# Designing an antibody Fv against a Methylococcaceae carboxypeptidase family protein

Target: MKKLRYTLILPCFLFSLYAFADEYPLNPQTQGDVTFVSGGIGEDERNAMKTIKGDYNLNLLFAAKGSGEFAADLNVRIADAKGNVLVETVTDGPYLFARLKPGNYIVTAEKDGKVMRQKARIGNNRATSLSFYWPQE

Starting Fv, with heavy chain (HC) and light chain (LC) each numbered sequentially: VH: QVQLKESGPGLVQPSQTLSLTCTVSGFSLTSSEVNWVRQATGRGLEWMGGVGSGGSTDYNSALKSRLTITRDTSKSQVFLKMHSLQSEDTATYYCARQDDSPKKITWYFDAWGQGTTVTVSS VL: DIQMTQSPASLSASLGETVTIECRASEDVGILLAWYQQKPGKSPQLLIYNADQLHTGVPSRFSGSGSGTQYSLKINSLQSEDVASYFCQHKDDDIATFGGGTKLELK

Co-folded model of the target and the binder:
Amino acid sequence: MKKLRYTLILPCFLFSLYAFADEYPLNPQTQGDVTFVSGGIGEDERNAMKTIKGDYNLNLLFAAKGSGEFAADLNVRIADAKGNVLVETVTDGPYLFARLKPGNYIVTAEKDGKVMRQKARIGNNRATSLSFYWPQE
Amino acid sequence: QVQLKESGPGLVQPSQTLSLTCTVSGFSLTSSEVNWVRQATGRGLEWMGGVGSGGSTDYNSALKSRLTITRDTSKSQVFLKMHSLQSEDTATYYCARQDDSPKKITWYFDAWGQGTTVTVSS
Amino acid sequence: DIQMTQSPASLSASLGETVTIECRASEDVGILLAWYQQKPGKSPQLLIYNADQLHTGVPSRFSGSGSGTQYSLKINSLQSEDVASYFCQHKDDDIATFGGGTKLELK
């Protein structure tokens, strides 16, 4: 069953039942003008994040130092250079992707009372990736 | 227990297509990534590309225009096809495993095949 | 793409010496760095993963260290079986890049 721009239908109704099995629903959110999504628990969710990664220009990864264990449930804040908080959220998985206007930002991540802070510069070309590695114990 | 074995022709002619098979055992292709790495005699290692546990592929940008990696999970096989062979493609070709963990970063190759030598000559 | 620069390209050392091999990344790679050993005529084998974690079965005289853009592989008390080429590698969830390698020989 196919959709038409103008004309007909009768799409291969029979085959569309299996298409949804290839996509894992993500939960993109918006705060102000910033769109972001967190996830990546398990292979299917990580693959889903990978397919949409190109729509974002800030990519955050959270893991334990040494073992590399993925971390989630972090309190994340993204602020502009003036200190205005643009995103404040709790991560749903080891990844957080955000789409920001070009500029300079401070990303703050907190887990179990430990706070880490990194600067992010967003340009017009390739995305900026930051990783946060918590010490074990 | 975990094993990878490369197979294919040892001698091919320029401009032909290389076809290699990596046969794996002791793990599932749906739980691991398999990567291809080559090494010309007396030279370093060059990552060529890989196929992830979900079937997605990534390629070395220098090879992407002529390289295709596919798999058959039911046969525990990963395939490499590389078109338009040149003498510079003479190398030992390895397949290597990256385990795919839902809980931690495992982005390294923890098992390697023995390699298969491919010579490209007229 | 991230580039990995390895030094030295070759190294000669005596039994019992401590040797250090360096690897520099063109940008911050965090813990996404591994070391491989390739003995003459053999396939590479994993030595160190996540920058400083020893792979199962690797002798404790091997160690990895570093962060950011500077990483080292250290071999304490060199043994004859350590004659090999050594490669660093960066890999994220998409692509991999190897360093140029270091050939280690006995004096």

All structures and binding effects here are model predictions, so experiments might show something different.

## Trial 1: LC I31->T, LC D94->Y

What happens when CDR-L1 and CDR-L3 change together?

Prediction: The pair is predicted to be strongly deleterious, with no reliable binding pose. LC I31 rests against target Y133, and threonine offers that ring less hydrophobic surface. Tyrosine also removes a negative charge near target K53. Either could matter.

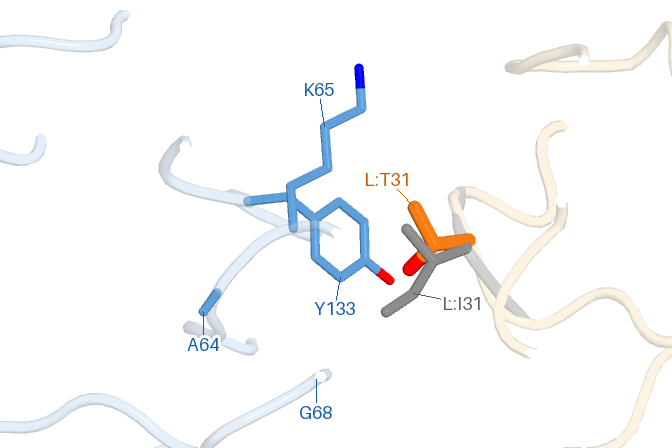
LC I31->T overlaid on the earlier pose near target K65 and Y133, with the old side chain gray, the new orange and target residues blue. The close-ups each come from a single predicted structure, whose polar contacts are dashed; the description keeps to bonds found in a majority of the models.

## Trial 2: HC I105->L, LC G30->V, LC N50->I, LC D52->E

How do these mostly hydrophobic substitutions fare?

Prediction: They come out far behind, and the complex cannot be placed confidently. In the running best, HC I105 lies against target G68 and F70, while LC N50 hydrogen-bonds to the backbone of target G66 and S67. Isoleucine's side chain cannot make those bonds, though any of the four substitutions may contribute.

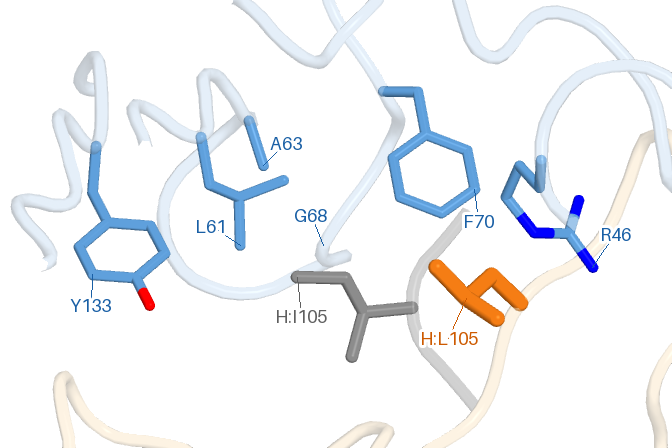
HC I105->L overlaid on the earlier pose near target G68 and F70.

## Trial 3: HC I105->V, LC I31->L

Can close relatives replace two isoleucines?

Prediction: Predicted affinity is lower. HC V105 keeps the backbone hydrogen bond to target G68 and contact with F70, but no longer nestles against G68, perhaps because it is shorter. LC L31 touches target K65 as well as Y133, while HC S101 loses its bond to target R46.

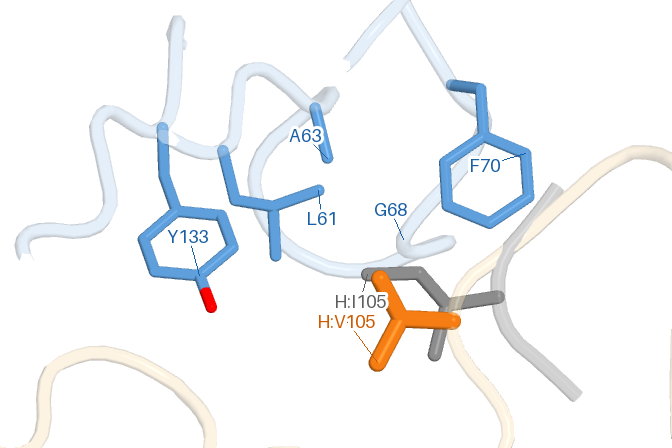
HC I105->V near target G68 and F70.

## Trial 4: HC S53->T, HC P102->K

What do threonine in CDR-H2 and lysine in CDR-H3 bring?

Prediction: The pair is predicted to be neutral. HC T53 gains a hydrogen bond to target N47, but lysine gives up the proline's contact with target G42, and HC D100 loses its salt bridge to target R46. Gains and losses may cancel, and the running best stays.

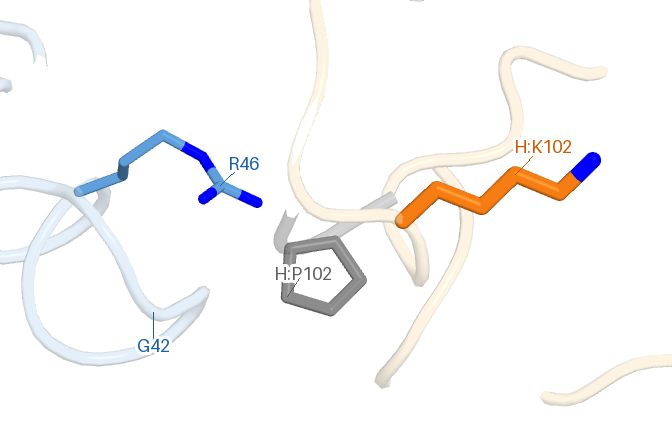
HC P102->K near target G42 and R46.

## Trial 5: HC S53->M, HC S56->Q, LC E27->K, LC N50->S

What follows from enlarging two CDR-H2 serines alongside two LC substitutions?

Prediction: The variant underperforms badly in silico and has no dependable pose. Serine at LC 50 may be too short to reach the backbone of target G66 and S67. The other three positions had little or no target contact.

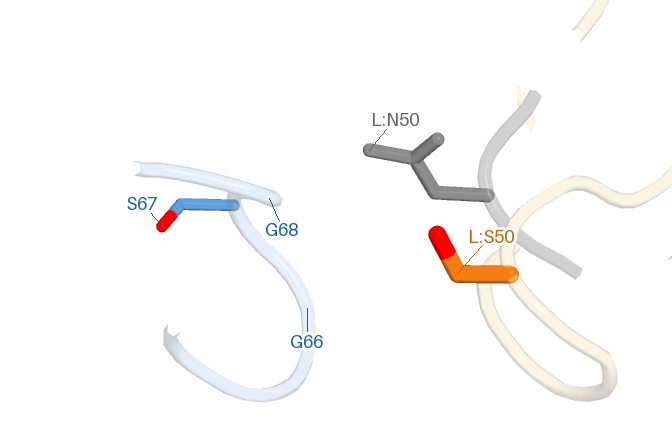
LC N50->S near target G66, S67 and G68.

## Trial 6: HC P102->I, LC D94->G

What if both CDR3 loops change their backbone flexibility?

Prediction: This is predicted to be very harmful. HC I102 loses contact with target G42 and only grazes R46. Hydrogen bonds from HC S101 to target R46 and from LC N50 to target G66 disappear. Removing proline and adding glycine may loosen the loops, and the charge near target K53 is gone too.

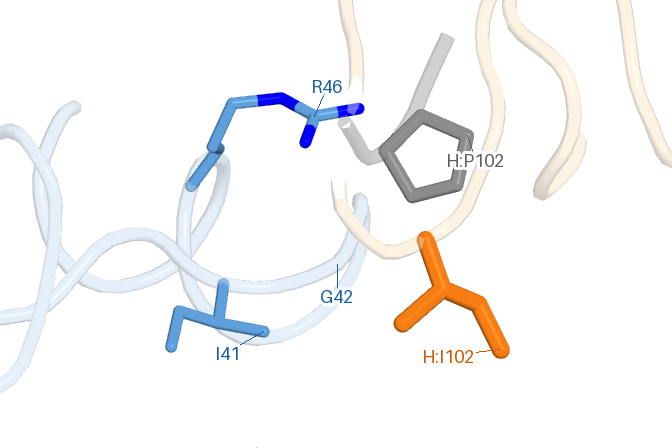
HC P102->I near target I41, G42 and R46.

## Trial 7: HC T30->K, HC D100->G, LC N50->K, LC D93->N

How does a more positive binder fare?

Prediction: It comes out behind. Glycine at HC 100 removes a likely repulsion with target E43, but also the salt bridge to R46. LC K50 bonds to target S67 but not G66. LC N93 keeps the hydrogen bond to target Y95, so the other losses are likelier causes.

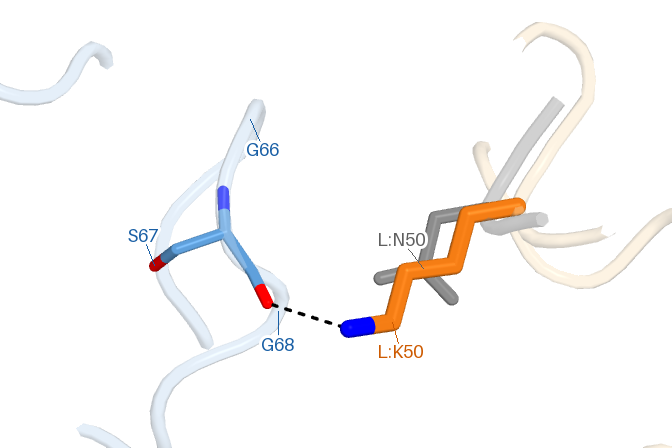
LC N50->K near target G66, S67 and G68.

## Trial 8: HC G54->A, HC D58->S, LC G30->N, LC D93->N

What is the effect of replacing two glycines and two aspartates?

Prediction: Predicted affinity is much lower, and the pose is uncertain. LC N93 still bonded to target Y95 in trial 7. The glycines, near target N47 and Y133, may provide room or backbone shape, but the contacts do not settle the cause.

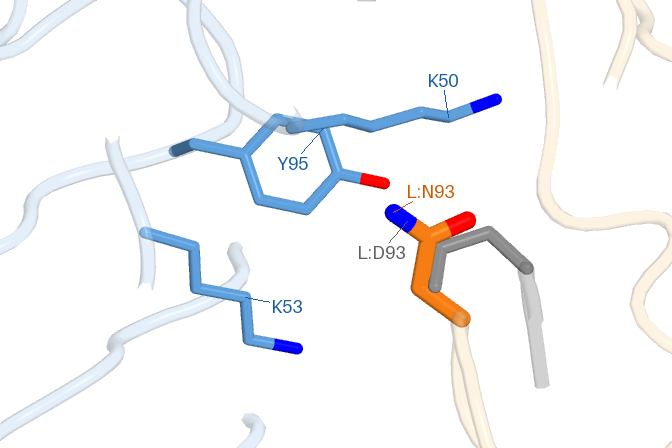
LC D93->N near target K50, K53 and Y95.

## Trial 9: HC S53->K, HC G54->K, LC D52->T, LC Q53->S

What do two CDR-H2 lysines do alongside a trimmed CDR-L2?

Prediction: The combination underperforms in silico. HC K53 and HC K54 form salt bridges with target E43 and D44, respectively. However, LC S53 only brushes target G66, and LC N50 loses its bond there. Exposed salt bridges may add too little to compensate.

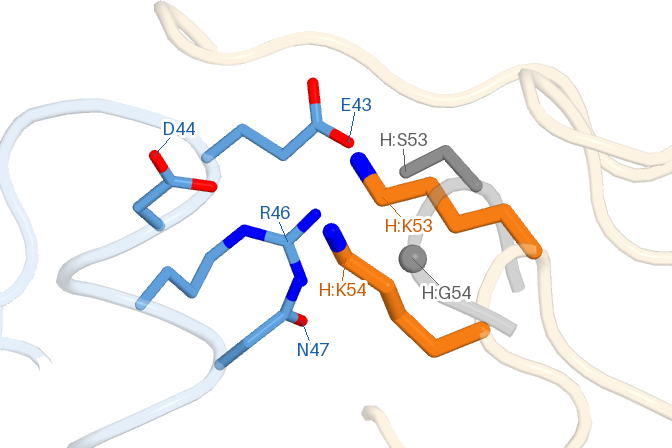
HC S53->K and HC G54->K near target E43 and D44.

## Trial 10: HC D100->N, LC D93->E

What if one aspartate loses its charge and another grows longer?

Prediction: The pair is predicted to be harmless, with no clear gain. HC N100 hydrogen-bonds to target E43 where aspartate faced a like charge. LC E93 takes over the salt bridge to target R46 and still bonds to Y95. The running best remains the starting design.

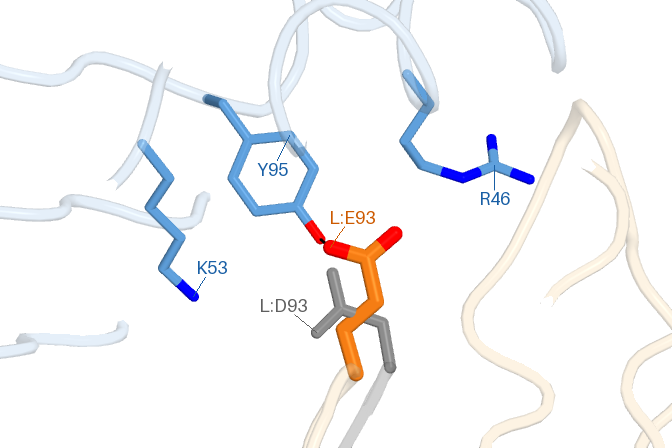
LC D93->E near target R46, K53 and Y95.

## Trial 11: LC N50->I, LC Q53->S

What happens when only CDR-L2 changes?

Prediction: The outcome is predicted to be severely deleterious, with no trustworthy pose. Isoleucine cannot replace asparagine's hydrogen bonds to target G66 and S67, and serine shortens the side chain lying against G66. This suggests that CDR-L2 helps anchor that target loop.

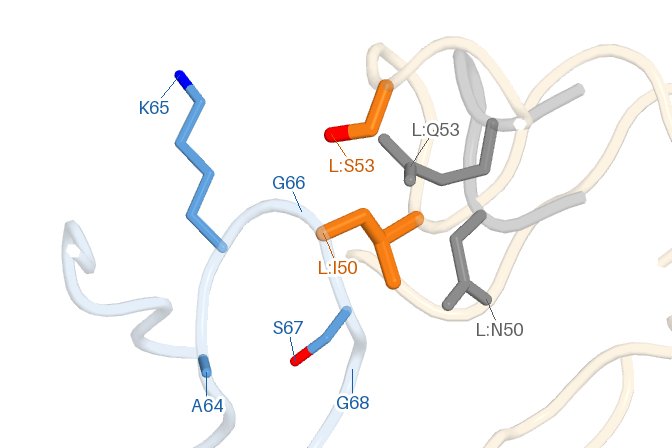
LC N50->I and LC Q53->S near target G66 and S67.

## Trial 12: HC S53->Y, HC I105->F, LC I31->L, LC D93->M

How does the interface respond to bulkier, more hydrophobic residues?

Prediction: The variant falls far behind, without a convincing pose. Phenylalanine at HC 105 may crowd target G68 and F70, and methionine at LC 93 is a poor hydrogen-bond partner for target Y95. Neither explanation is tested alone.

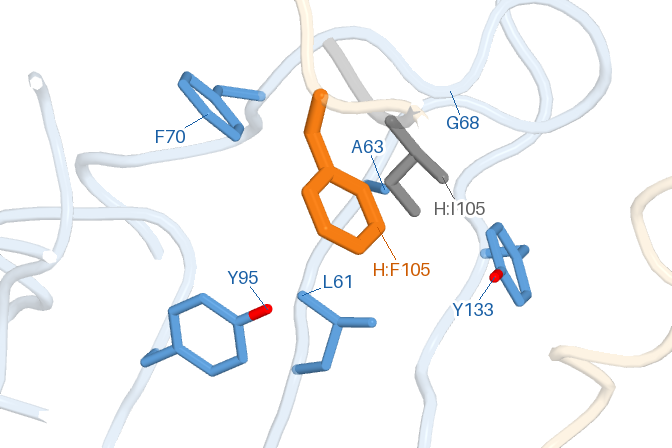
HC I105->F near target L61, G68, F70 and Y133.

## Trial 13: HC S101->F, LC D93->V

Can nonpolar side chains serve near target R46?

Prediction: Predicted affinity is far lower. HC F101 loses the backbone hydrogen bond to target R46, and LC V93 loses the bond to target Y95. Both make only glancing contacts, suggesting that this charged patch prefers polar partners.

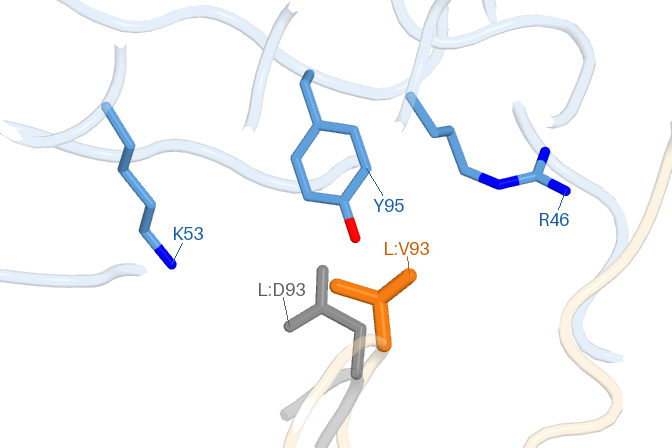
LC D93->V near target R46, K53 and Y95.

## Trial 14: HC S101->E, HC K103->Y

What does a more negative CDR-H3 do?

Prediction: It outperforms the running best in silico, and both substitutions are carried forward. HC E101 and HC Y103 keep the backbone bonds to target R46 and F70, respectively, so contacts do not explain the gain. The charge shift may suit the nearby arginine.

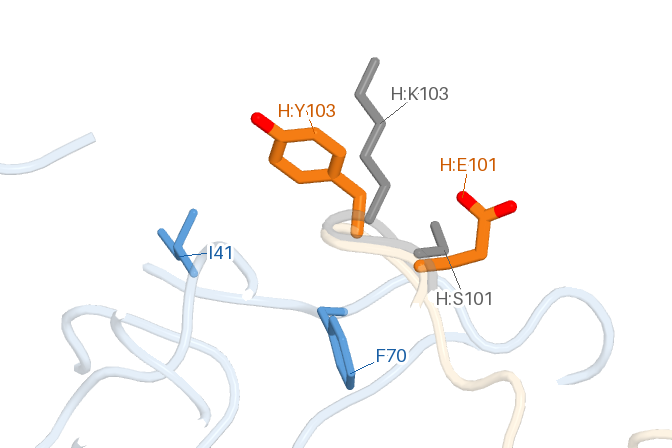
HC K103->Y and HC S101->E near target I41 and F70.

## Trial 15: HC T57->I, HC D99->N, HC D100->N, LC Q53->R

What if two CDR-H3 aspartates become amides while both CDR2 loops change?

Prediction: The set is predicted to be beneficial and becomes the running best. HC N100 gives up the salt bridge to target R46 but replaces likely repulsion with a hydrogen bond to E43. It brought no net gain in trial 10, so context may matter.

HC I57 and HC N99 make no lasting target contact, and LC R53 still lies against target G66. HC P102 gains a backbone bond to target R46, although LC N50 loses its bonds to target G66 and S67.

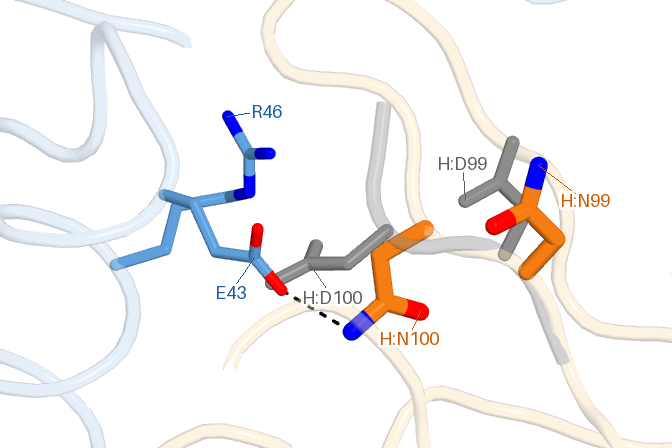
HC D100->N and HC D99->N near target E43 and R46.

## Trial 16: HC P102->E, LC L32->E

How do glutamates fare in CDR-H3 and CDR-L1?

Prediction: They come out ahead, and both are kept. LC E32 hydrogen-bonds to target S131 and Y133, where leucine only skimmed Y133. HC E102 retains the backbone bond to target R46 and bonds to the backbone of E43, despite their like charges. These additions may outweigh the lost bond between LC D93 and target Y95.

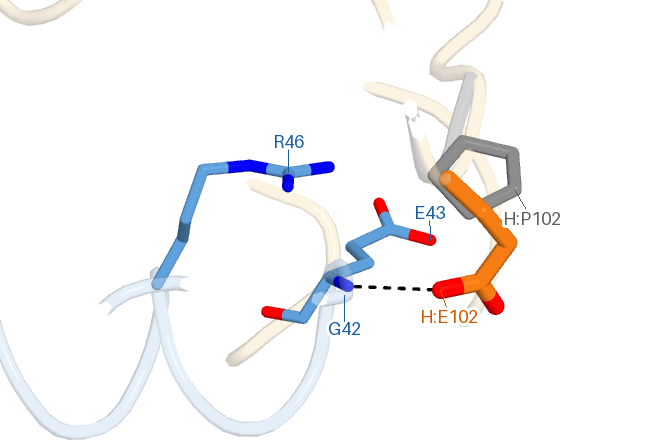
HC P102->E near target G42, E43 and R46.

## The final design

The overall best combines trials 14, 15 and 16, and its predicted affinity is much higher than the start's.

Final sequence: VH: QVQLKESGPGLVQPSQTLSLTCTVSGFSLTSSEVNWVRQATGRGLEWMGGVGSGGSIDYNSALKSRLTITRDTSKSQVFLKMHSLQSEDTATYYCARQNNEEYKITWYFDAWGQGTTVTVSS VL: DIQMTQSPASLSASLGETVTIECRASEDVGIELAWYQQKPGKSPQLLIYNADRLHTGVPSRFSGSGSGTQYSLKINSLQSEDVASYFCQHKDDDIATFGGGTKLELK

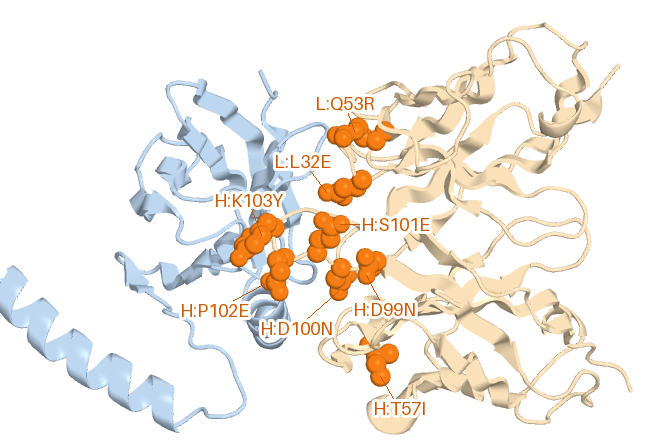
The final complex, with the target pale blue, the binder pale orange and changed side chains as orange spheres.

## What this target wants

Around target G68, F70, L61 and Y133, the predictions favor hydrophobic contact from HC I105, HC W107 and LC I31. Every variant replacing either isoleucine fell behind, though always alongside other substitutions. The backbone of HC 103 pairs with target F70, whether the side chain is lysine or tyrosine.

Elsewhere they favor polar partners: LC N50 for the backbone of target G66 and S67, a long side chain at LC 53 against G66, and LC E32 for target S131 and Y133. At the target helix, the best design uses a neutral amide at HC 100 facing E43, glutamates at HC 101 and 102 near R46, and HC D58 and LC D94 for salt bridges to K50, with LC D94 also reaching K53.

The predictions argue against hydrophobic replacements at HC 101, HC 102, LC 50 and LC 93, and against removing the charge at LC 94. Since substitutions always came in groups, these preferences remain inferences.